The starting design is a 116-residue nanobody that sits against a mostly helical face of a YjgF-like protein from Agaricales. Structures and outcomes throughout are computed, and no effect on binding has been measured. Residues are numbered sequentially along each chain, without an antibody numbering scheme.

Target sequence: MSTTPTQRHKTSNPYEDKFGYSRAVRKGPFIFVSGTTSIDTSSSSSSSGGTGKVLHPKSAYEQTLVIFSEIVLAIEALGGTKADVVRLRMFVKEEKDGEGVSRALKEFFGSVAPAATMVFGLGFVNPDMKVEIEADAVVL

Starting nanobody: QVQLVESGGGLVRTGGSLRLSCAASGSDLRILLVKWYRQAPGLQREWIATIVLSGRANYASSVEGRFTGSRENEETVYLYLNNLEPEDTAVYYCEVNLYGQADNYWGQGTQVTVSS

This is the structural model for those sequences.
């Protein structure tokens, strides 16, 4: 019998149910947020070529700010806060987009200063996606 | 200078409604994210809602279903307080993140008083 039940947060994104994943998962003090993009959550998105509106298609900076705010919502749904974020992994399509992502990171999370990784040269299912970010948080 | 103003508080009867607003003023200010808090006398400040860029929101269980956040525009966010009860009496604060700003900003608060 587990003393630390798993909590799951799902959004209106229909692919979470279709493919069997959650926006975020909590086990004990640990919260894990799935790779998040700047997709408008009022419309469908699909990893196999469905459509969804990418917010701010021309700005990695603004896409990253949208992504960070969605990550905060997911963490809050599971009882955490922005300050509980300890790890970000930022997957960026092109090296030229790195400055905007780094600027957004400093502005949004500078007071938290999480551990961070940025990787370039990635393809995404929607050509307008410049950034995808996953996050880990620890609530003590 | 960034100035953040909460407004819309007041005295209301049990079951009544209010609309709170959180507005940033200054040149070219855009609200990225708003958190609403409240603090009743003698209690710790309580988080009650977060409204993000897309207009999506989270709520504390104590207010879910009664309070609704919405974005009017990039400079103003509302919190609609419905079916108010005496235990909702508190000073309500907003905390914001702004585009292009590293710091969070707080307002001075707006008083909500719910009478029997």
């Amino acid at each position: 019998m587990s003393t630390t039940p798993t909590q799951r947060h799902k959004t209106s994104n229909p692919y979470e149910d279709k493919f069997g994943y959650s926006r975020a998962v909590r086990k004990g003090p640990f919260i894990f947020v799935s790779g998040t993009t700047s997709i408008d959550t009022s419309s469908s998105s699909s990893s196999s070529g469905g459509t969804g509106k990418v917010l701010h298609p021309k700005s990695a900076y603004e896409q990253t700010l949208v992504i960070f705010s969605e990550i905060v919502l997911a963490i809050e749904a599971l009882g955490g806060t922005k300050a509980d974020v300890v790890r970000l992994r930022m997957f960026v399509k092109e090296e030229k987009d790195g400055e905007g992502v780094s600027r957004a990171l400093k502005e949004f999370f500078g007071s938290v200063a999480p551990a961070a990784t940025m990787v370039f040269g990635l393809g995404f299912v929607n050509p307008d996606m410049k950034v995808e970010i996953e996050a880990d948080a620890v609530v003590l | 200078q960034v100035q953040l103003v909460e407004s819309g508080g007041g005295l209301v009867r049990t079951g009544g409604s209010l609309r709170l607003s959180c507005a940033a003023s200054g040149s070219d200010l855009r609200i990225l994210l708003v958190k609403w808090y409240r603090q009743a006398p003698g209690l710790q400040r309580e988080w009650i809602a977060t409204i993000v860029l897309s207009g999506r929101a989270n709520y504390a269980s104590s207010v879910e279903g009664r309070f609704t956040g919405s974005r009017e525009n990039e400079e103003t966010v509302y919190l609609y307080l419905n079916n108010l009860e005496p235990e909702d009496t508190a000073v309500y604060y907003c905390e914001v993140n702004l585009y292009g700003q590293a710091d969070n900003y707080w307002g001075q608060g707006t008083q909500v008083t719910v009478s029997s």

From CDR1, Arg30 and Lys35 form salt bridges with the target's Glu62 and Glu76, while Leu32 rests on its Leu65 and Phe108. CDR2 covers the target's Val66, Ser69, Glu70 and Leu73, and framework Trp47 lies against its Glu76. In CDR3, Tyr99 meets the target's Glu62 and Leu65, and the Gly100 backbone hydrogen-bonds to its Tyr61 and Glu107. Each design is compared with its parent, the best design up to that point.

With threonine in place of Val52 in CDR2, predicted binding is weaker. Valine packs against the target's Ser69 and Leu73, whereas the variant has no reliable placement. Threonine is similar in shape but trades a methyl for a hydroxyl, which probably suits the leucine surface less well.

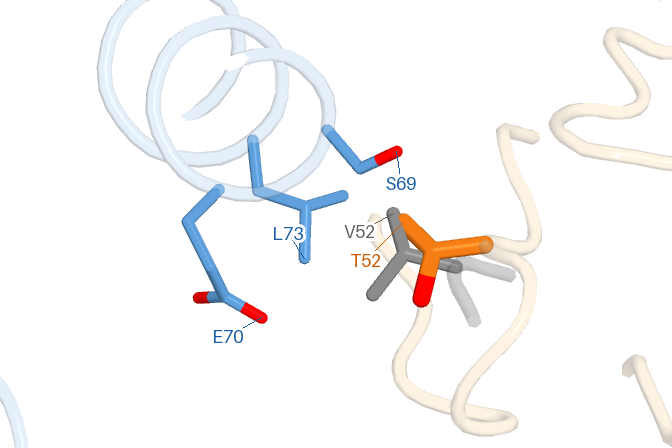
Threonine in place of Val52 near the target's Ser69, Glu70 and Leu73, with the old side chain gray, the new one orange and target residues blue. Here and below, any dashes link polar atoms that lie close in one sampled model; a bond that most other predictions lack is treated as absent in the text.

Threonine in place of Leu32 in CDR1 makes the modelled interface deteriorate sharply. Leucine lies on the target's Leu65 and Phe108, and without it the binding orientation is uncertain. A shorter, more polar side chain plausibly cannot cover this hydrophobic patch.

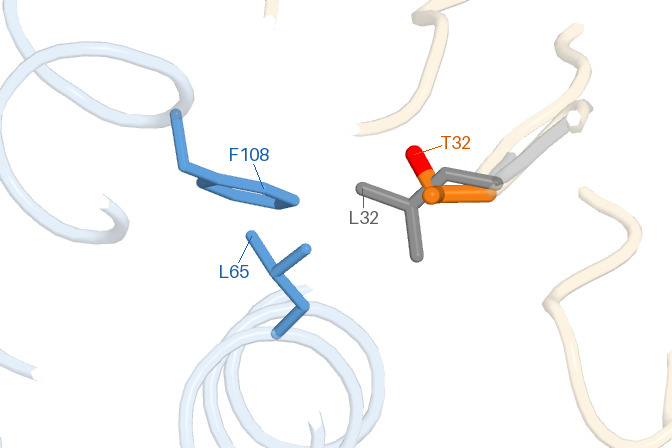
Threonine in place of Leu32, overlaid on the parent's pose, with the target's Leu65 and Phe108.

A design with leucine in place of Val52 is expected to be a much weaker binder. No dependable pose emerges, although leucine is hydrophobic like valine. Together with the threonine result, this suggests that the space over the target's Ser69 and Leu73 selects for both small size and nonpolar character.

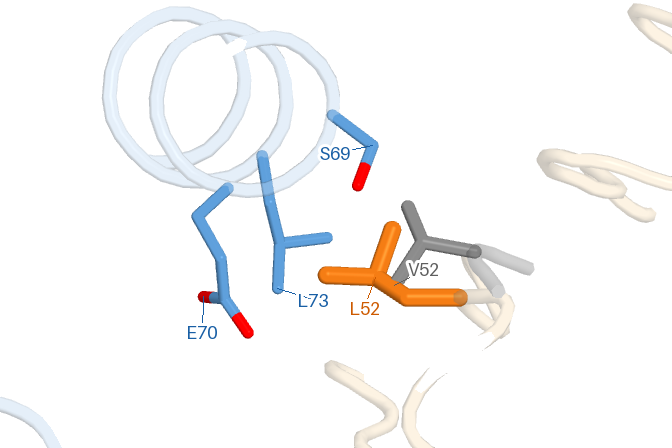
Leucine in place of Val52 beside the target's Ser69, Glu70 and Leu73.

Glutamate in place of Arg30 in CDR1 gives far weaker predicted binding. Arginine pairs with the target's Glu62, and the variant cannot be positioned with confidence. Reversing the charge probably turns an attraction into a repulsion.

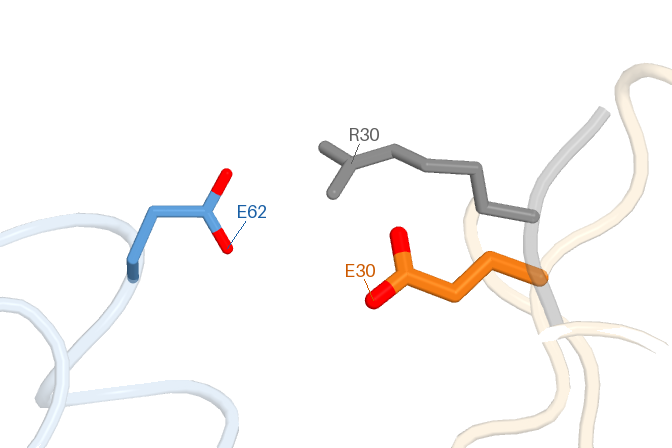
Glutamate in place of Arg30, with the target's Glu62.

With isoleucine in place of Leu53 in CDR2, the modelled interface improves. Both residues pack on the target's Val66, and the gains appear elsewhere: the binder's Asn58 and Ala102 now touch the target's Ala77 and Glu107, respectively, and its Tyr99 hydrogen-bonds to the target's His56. Branching nearer the backbone may subtly reseat the nanobody. This design becomes the parent.

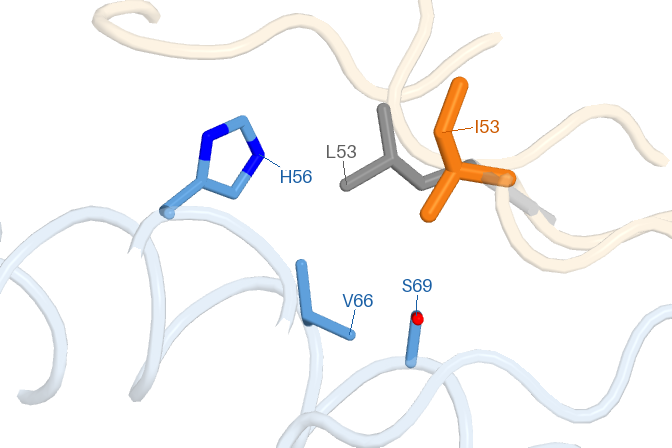
Isoleucine in place of Leu53, with the target's His56, Val66 and Ser69.

Combining valine in place of Arg30 with leucine in place of Val52 leaves predicted binding much weaker. The parent's salt bridge to the target's Glu62 and packing on its Ser69 and Leu73 give way to an uncertain pose. Leucine was already unfavorable alone, so the effect of valine remains unknown.

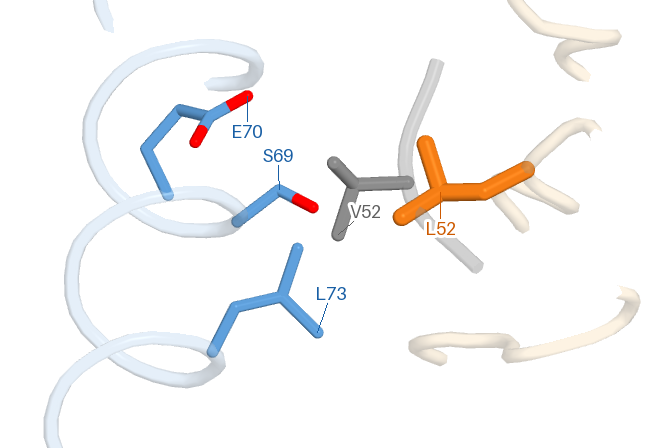
Leucine in place of Val52, shown with the target's Ser69, Glu70 and Leu73.

Glutamine in place of Ser54 and valine in place of Gly55, both in CDR2, yield what is expected to be a far weaker binder. Serine hydrogen-bonds to the target's Glu70 and glycine grazes its Ser42, but the variant finds no convincing orientation. Either larger residue could crowd this turn, and losing glycine could also strain the backbone.

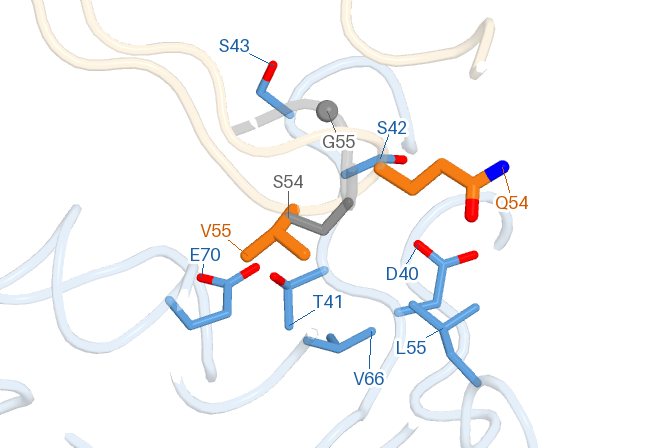
Glutamine in place of Ser54 and valine in place of Gly55, overlaid on the parent's pose, near the target's Thr41, Ser42, Leu55, Val66 and Glu70.

With leucine in place of Lys35 in CDR1 and phenylalanine in place of Gly100 in CDR3, the modelled interface deteriorates. Leucine only brushes the target's Glu76, where lysine made a salt bridge, and the backbone hydrogen bond at position 100 moves from the target's Tyr61 to its Glu107. The binder's Arg30 also loses its salt bridge, and Leu32 leaves the target's Ser69 and Phe108. New contacts from the binder's Trp47, Ile53 and Asn58 apparently do not compensate, and neither change can be singled out.

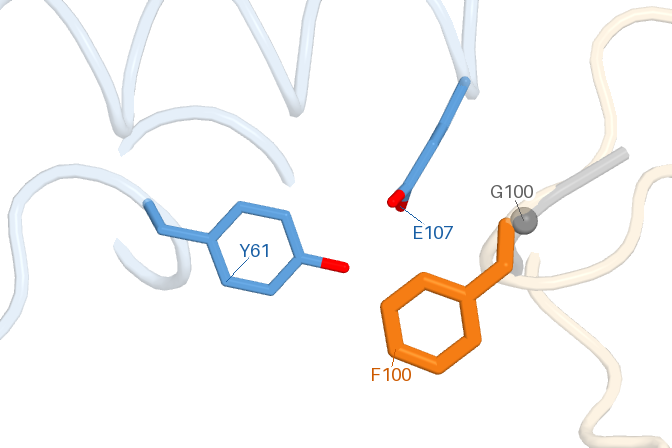
Phenylalanine in place of Gly100, with the parent overlaid on the new pose, beside the target's Tyr61 and Glu107.

Predicted binding is stronger with threonine in place of Asn97 and arginine in place of Gln101, both in CDR3. Asparagine hardly reaches the target's Lys82 and Phe108, whereas threonine packs on Phe108, perhaps helped by its methyl group. Arginine, like glutamine, only skims the target's Glu107. The binder's Asn58 gains a hydrogen bond to the target's Glu76 and loses contact with its Ala77. The credit cannot be divided, and both changes are carried forward.

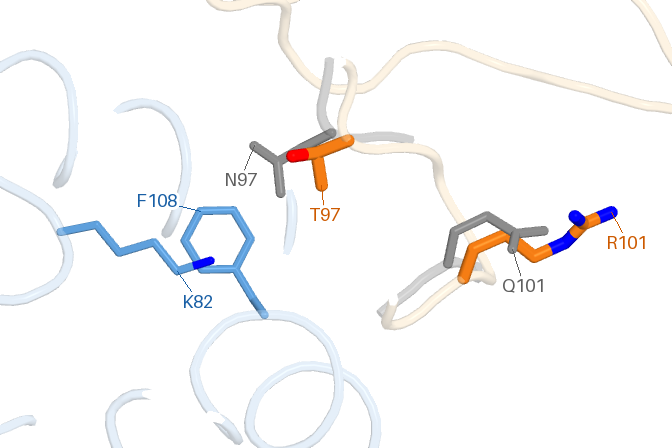
Threonine in place of Asn97 and arginine in place of Gln101, with the target's Lys82 and Phe108.

For threonine in place of Ala57 in CDR2, the modelled interface deteriorates greatly. Either residue makes only marginal contact with the target's Leu73, but the binder's Asn58 loses its bond to the target's Glu76, and Thr97 comes off the target's Phe108. The branched side chain may disturb the loop, though the contacts do not explain so large an effect.

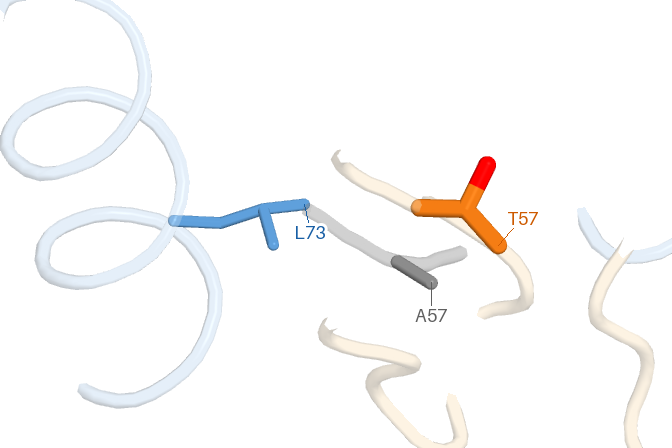
Threonine in place of Ala57 next to the target's Leu73.

Glutamate in place of Arg56 in CDR2, with glutamine restored in place of Arg101, gives much weaker predicted binding. Arg56 forms a salt bridge with the target's Glu70 and lies along its Leu73, while the variant has no trustworthy pose. Repulsion from Glu70 is a likely cause, since earlier parents accommodate Gln101, but the two changes are not separated.

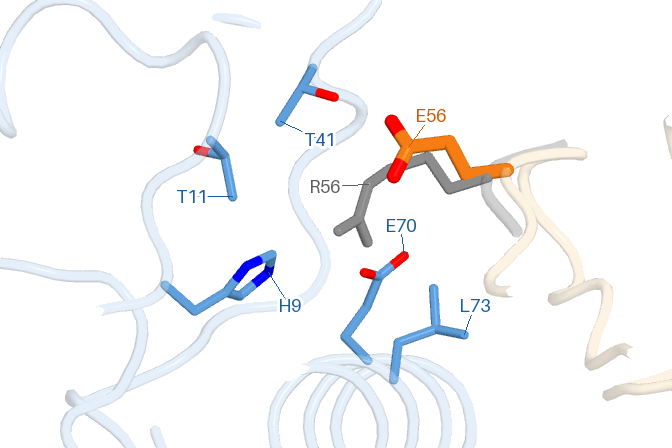
Glutamate in place of Arg56, overlaid on the parent's pose, with the target's Thr41, Glu70 and Leu73.

A design with phenylalanine in place of Ile53 and histidine in place of Asn58, both in CDR2, is expected to be a much weaker binder. Phenylalanine keeps the contact with the target's Val66 and reaches its Leu55 and His56. Histidine packs on the target's Leu73 and Ala77 but lacks asparagine's hydrogen bonds to the Leu73 backbone and Glu76, and the binder's Thr50 stops packing on Glu76. Added packing seems a poor exchange for those bonds, although either change could be responsible.

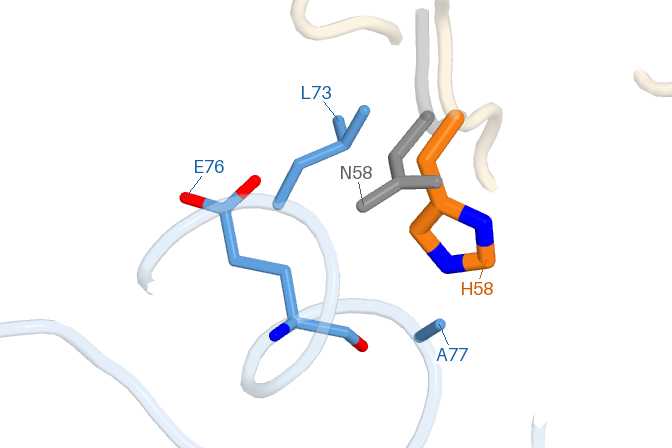
Histidine in place of Asn58, with the target's Leu73, Glu76 and Ala77.

Tyrosine in place of Thr97 leaves predicted binding about the same. Packing shifts from the target's Phe108 to its Lys82, and the binder's Asn58 loses its bond to the target's Glu76. The ring's contact with the lysine may offset these losses. The parent keeps threonine.

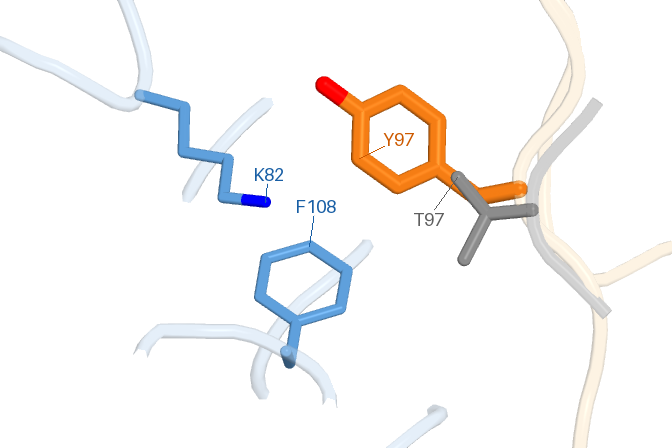
Tyrosine in place of Thr97, with the target's Lys82 and Phe108.

With serine in place of Arg30 and glutamine in place of Asn58, the modelled interface deteriorates markedly. Serine makes no lasting contact where arginine paired with the target's Glu62. Glutamine touches the target's Leu73, Glu76 and Ala77 but makes neither of asparagine's hydrogen bonds, perhaps because its extra carbon misplaces the amide. The binder's Thr97 also leaves the target's Phe108. Each change's share of the loss is unresolved.

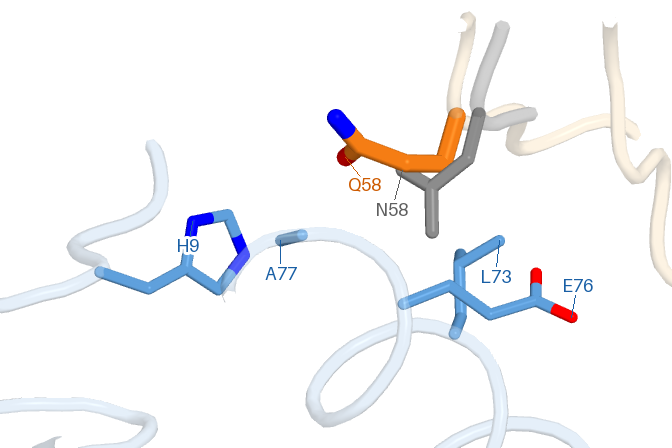
Glutamine in place of Asn58, with the target's Leu73, Glu76 and Ala77.

Phenylalanine in place of Ser54 makes predicted binding far weaker. The ring cannot supply serine's hydrogen bond to the target's Glu70, and the nanobody's placement becomes uncertain. As with the earlier design containing glutamine here, limited room is a plausible explanation.

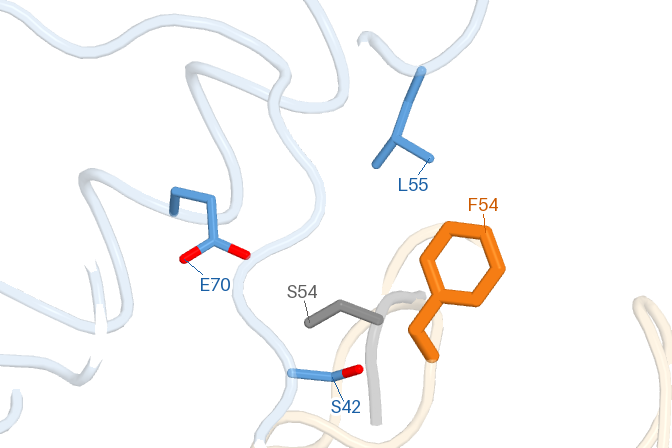
Phenylalanine in place of Ser54, with the target's Ser42, Leu55 and Glu70.

With aspartate in place of Asn104 in CDR3, the modelled interface improves greatly. Asparagine has no persistent contact, whereas aspartate forms a salt bridge with the target's Lys82 and both hydrogen-bonds to and packs on its Ser111. The binder's Thr97 gains a hydrogen bond to that lysine, and Leu32 and Ile53 gain packing on the target's Glu107 and Leu65, respectively. The salt bridges from the binder's Arg30 and Lys35 are lost, as is Leu32's contact with the target's Ser69. Adding a negative charge with little change in shape appears to anchor CDR3 well enough to outweigh these losses, and the change is kept.

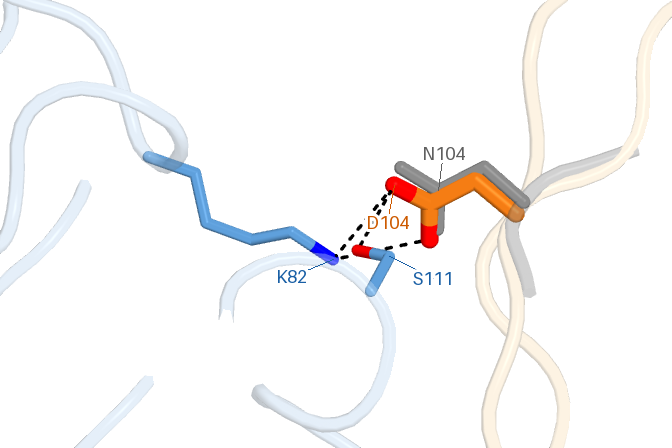
Aspartate in place of Asn104, with the parent overlaid on the new pose, beside the target's Lys82 and Ser111.

This design is the best overall, differing from the start by Ile53, Thr97, Arg101 and Asp104. Its interface is modelled with confidence, and it is expected to be a much stronger binder than the starting nanobody.

Final nanobody: QVQLVESGGGLVRTGGSLRLSCAASGSDLRILLVKWYRQAPGLQREWIATIVISGRANYASSVEGRFTGSRENEETVYLYLNNLEPEDTAVYYCEVTLYGRADDYWGQGTQVTVSS

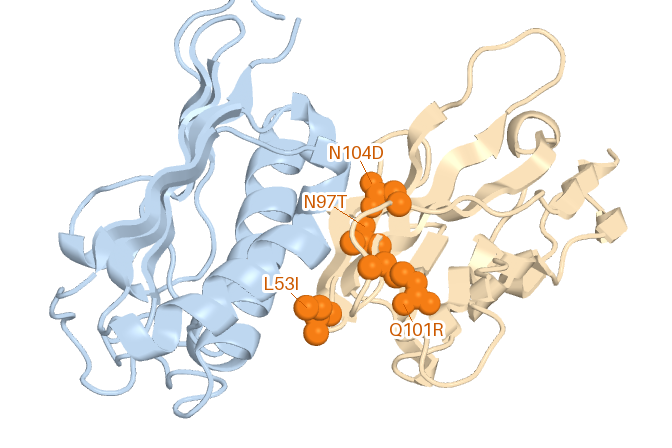
The final complex, with the target pale blue, the binder pale orange and the side chains that differ from the start as orange spheres.

For this target, the predictions favor closely fitting hydrophobic residues in the binder: leucine at 32 on the target's Leu65 and Phe108, valine at 52 over its Ser69 and Leu73, and isoleucine at 53 by its Leu65. Around them, they favor arginine at 56 facing the target's Glu70, Thr50 and Asn58 hydrogen-bonding to its Glu76, and above all aspartate at 104 engaging its Lys82 and Ser111. Position 97 accepts threonine or tyrosine.

The predictions disfavor threonine at binder positions 32, 52 and 57, extra bulk at 52 or 54, and glutamate at 30, even though Arg30's salt bridge is absent from the final model. Glutamate at 56 and larger replacements for Asn58 also look best avoided, though that evidence comes only from paired changes.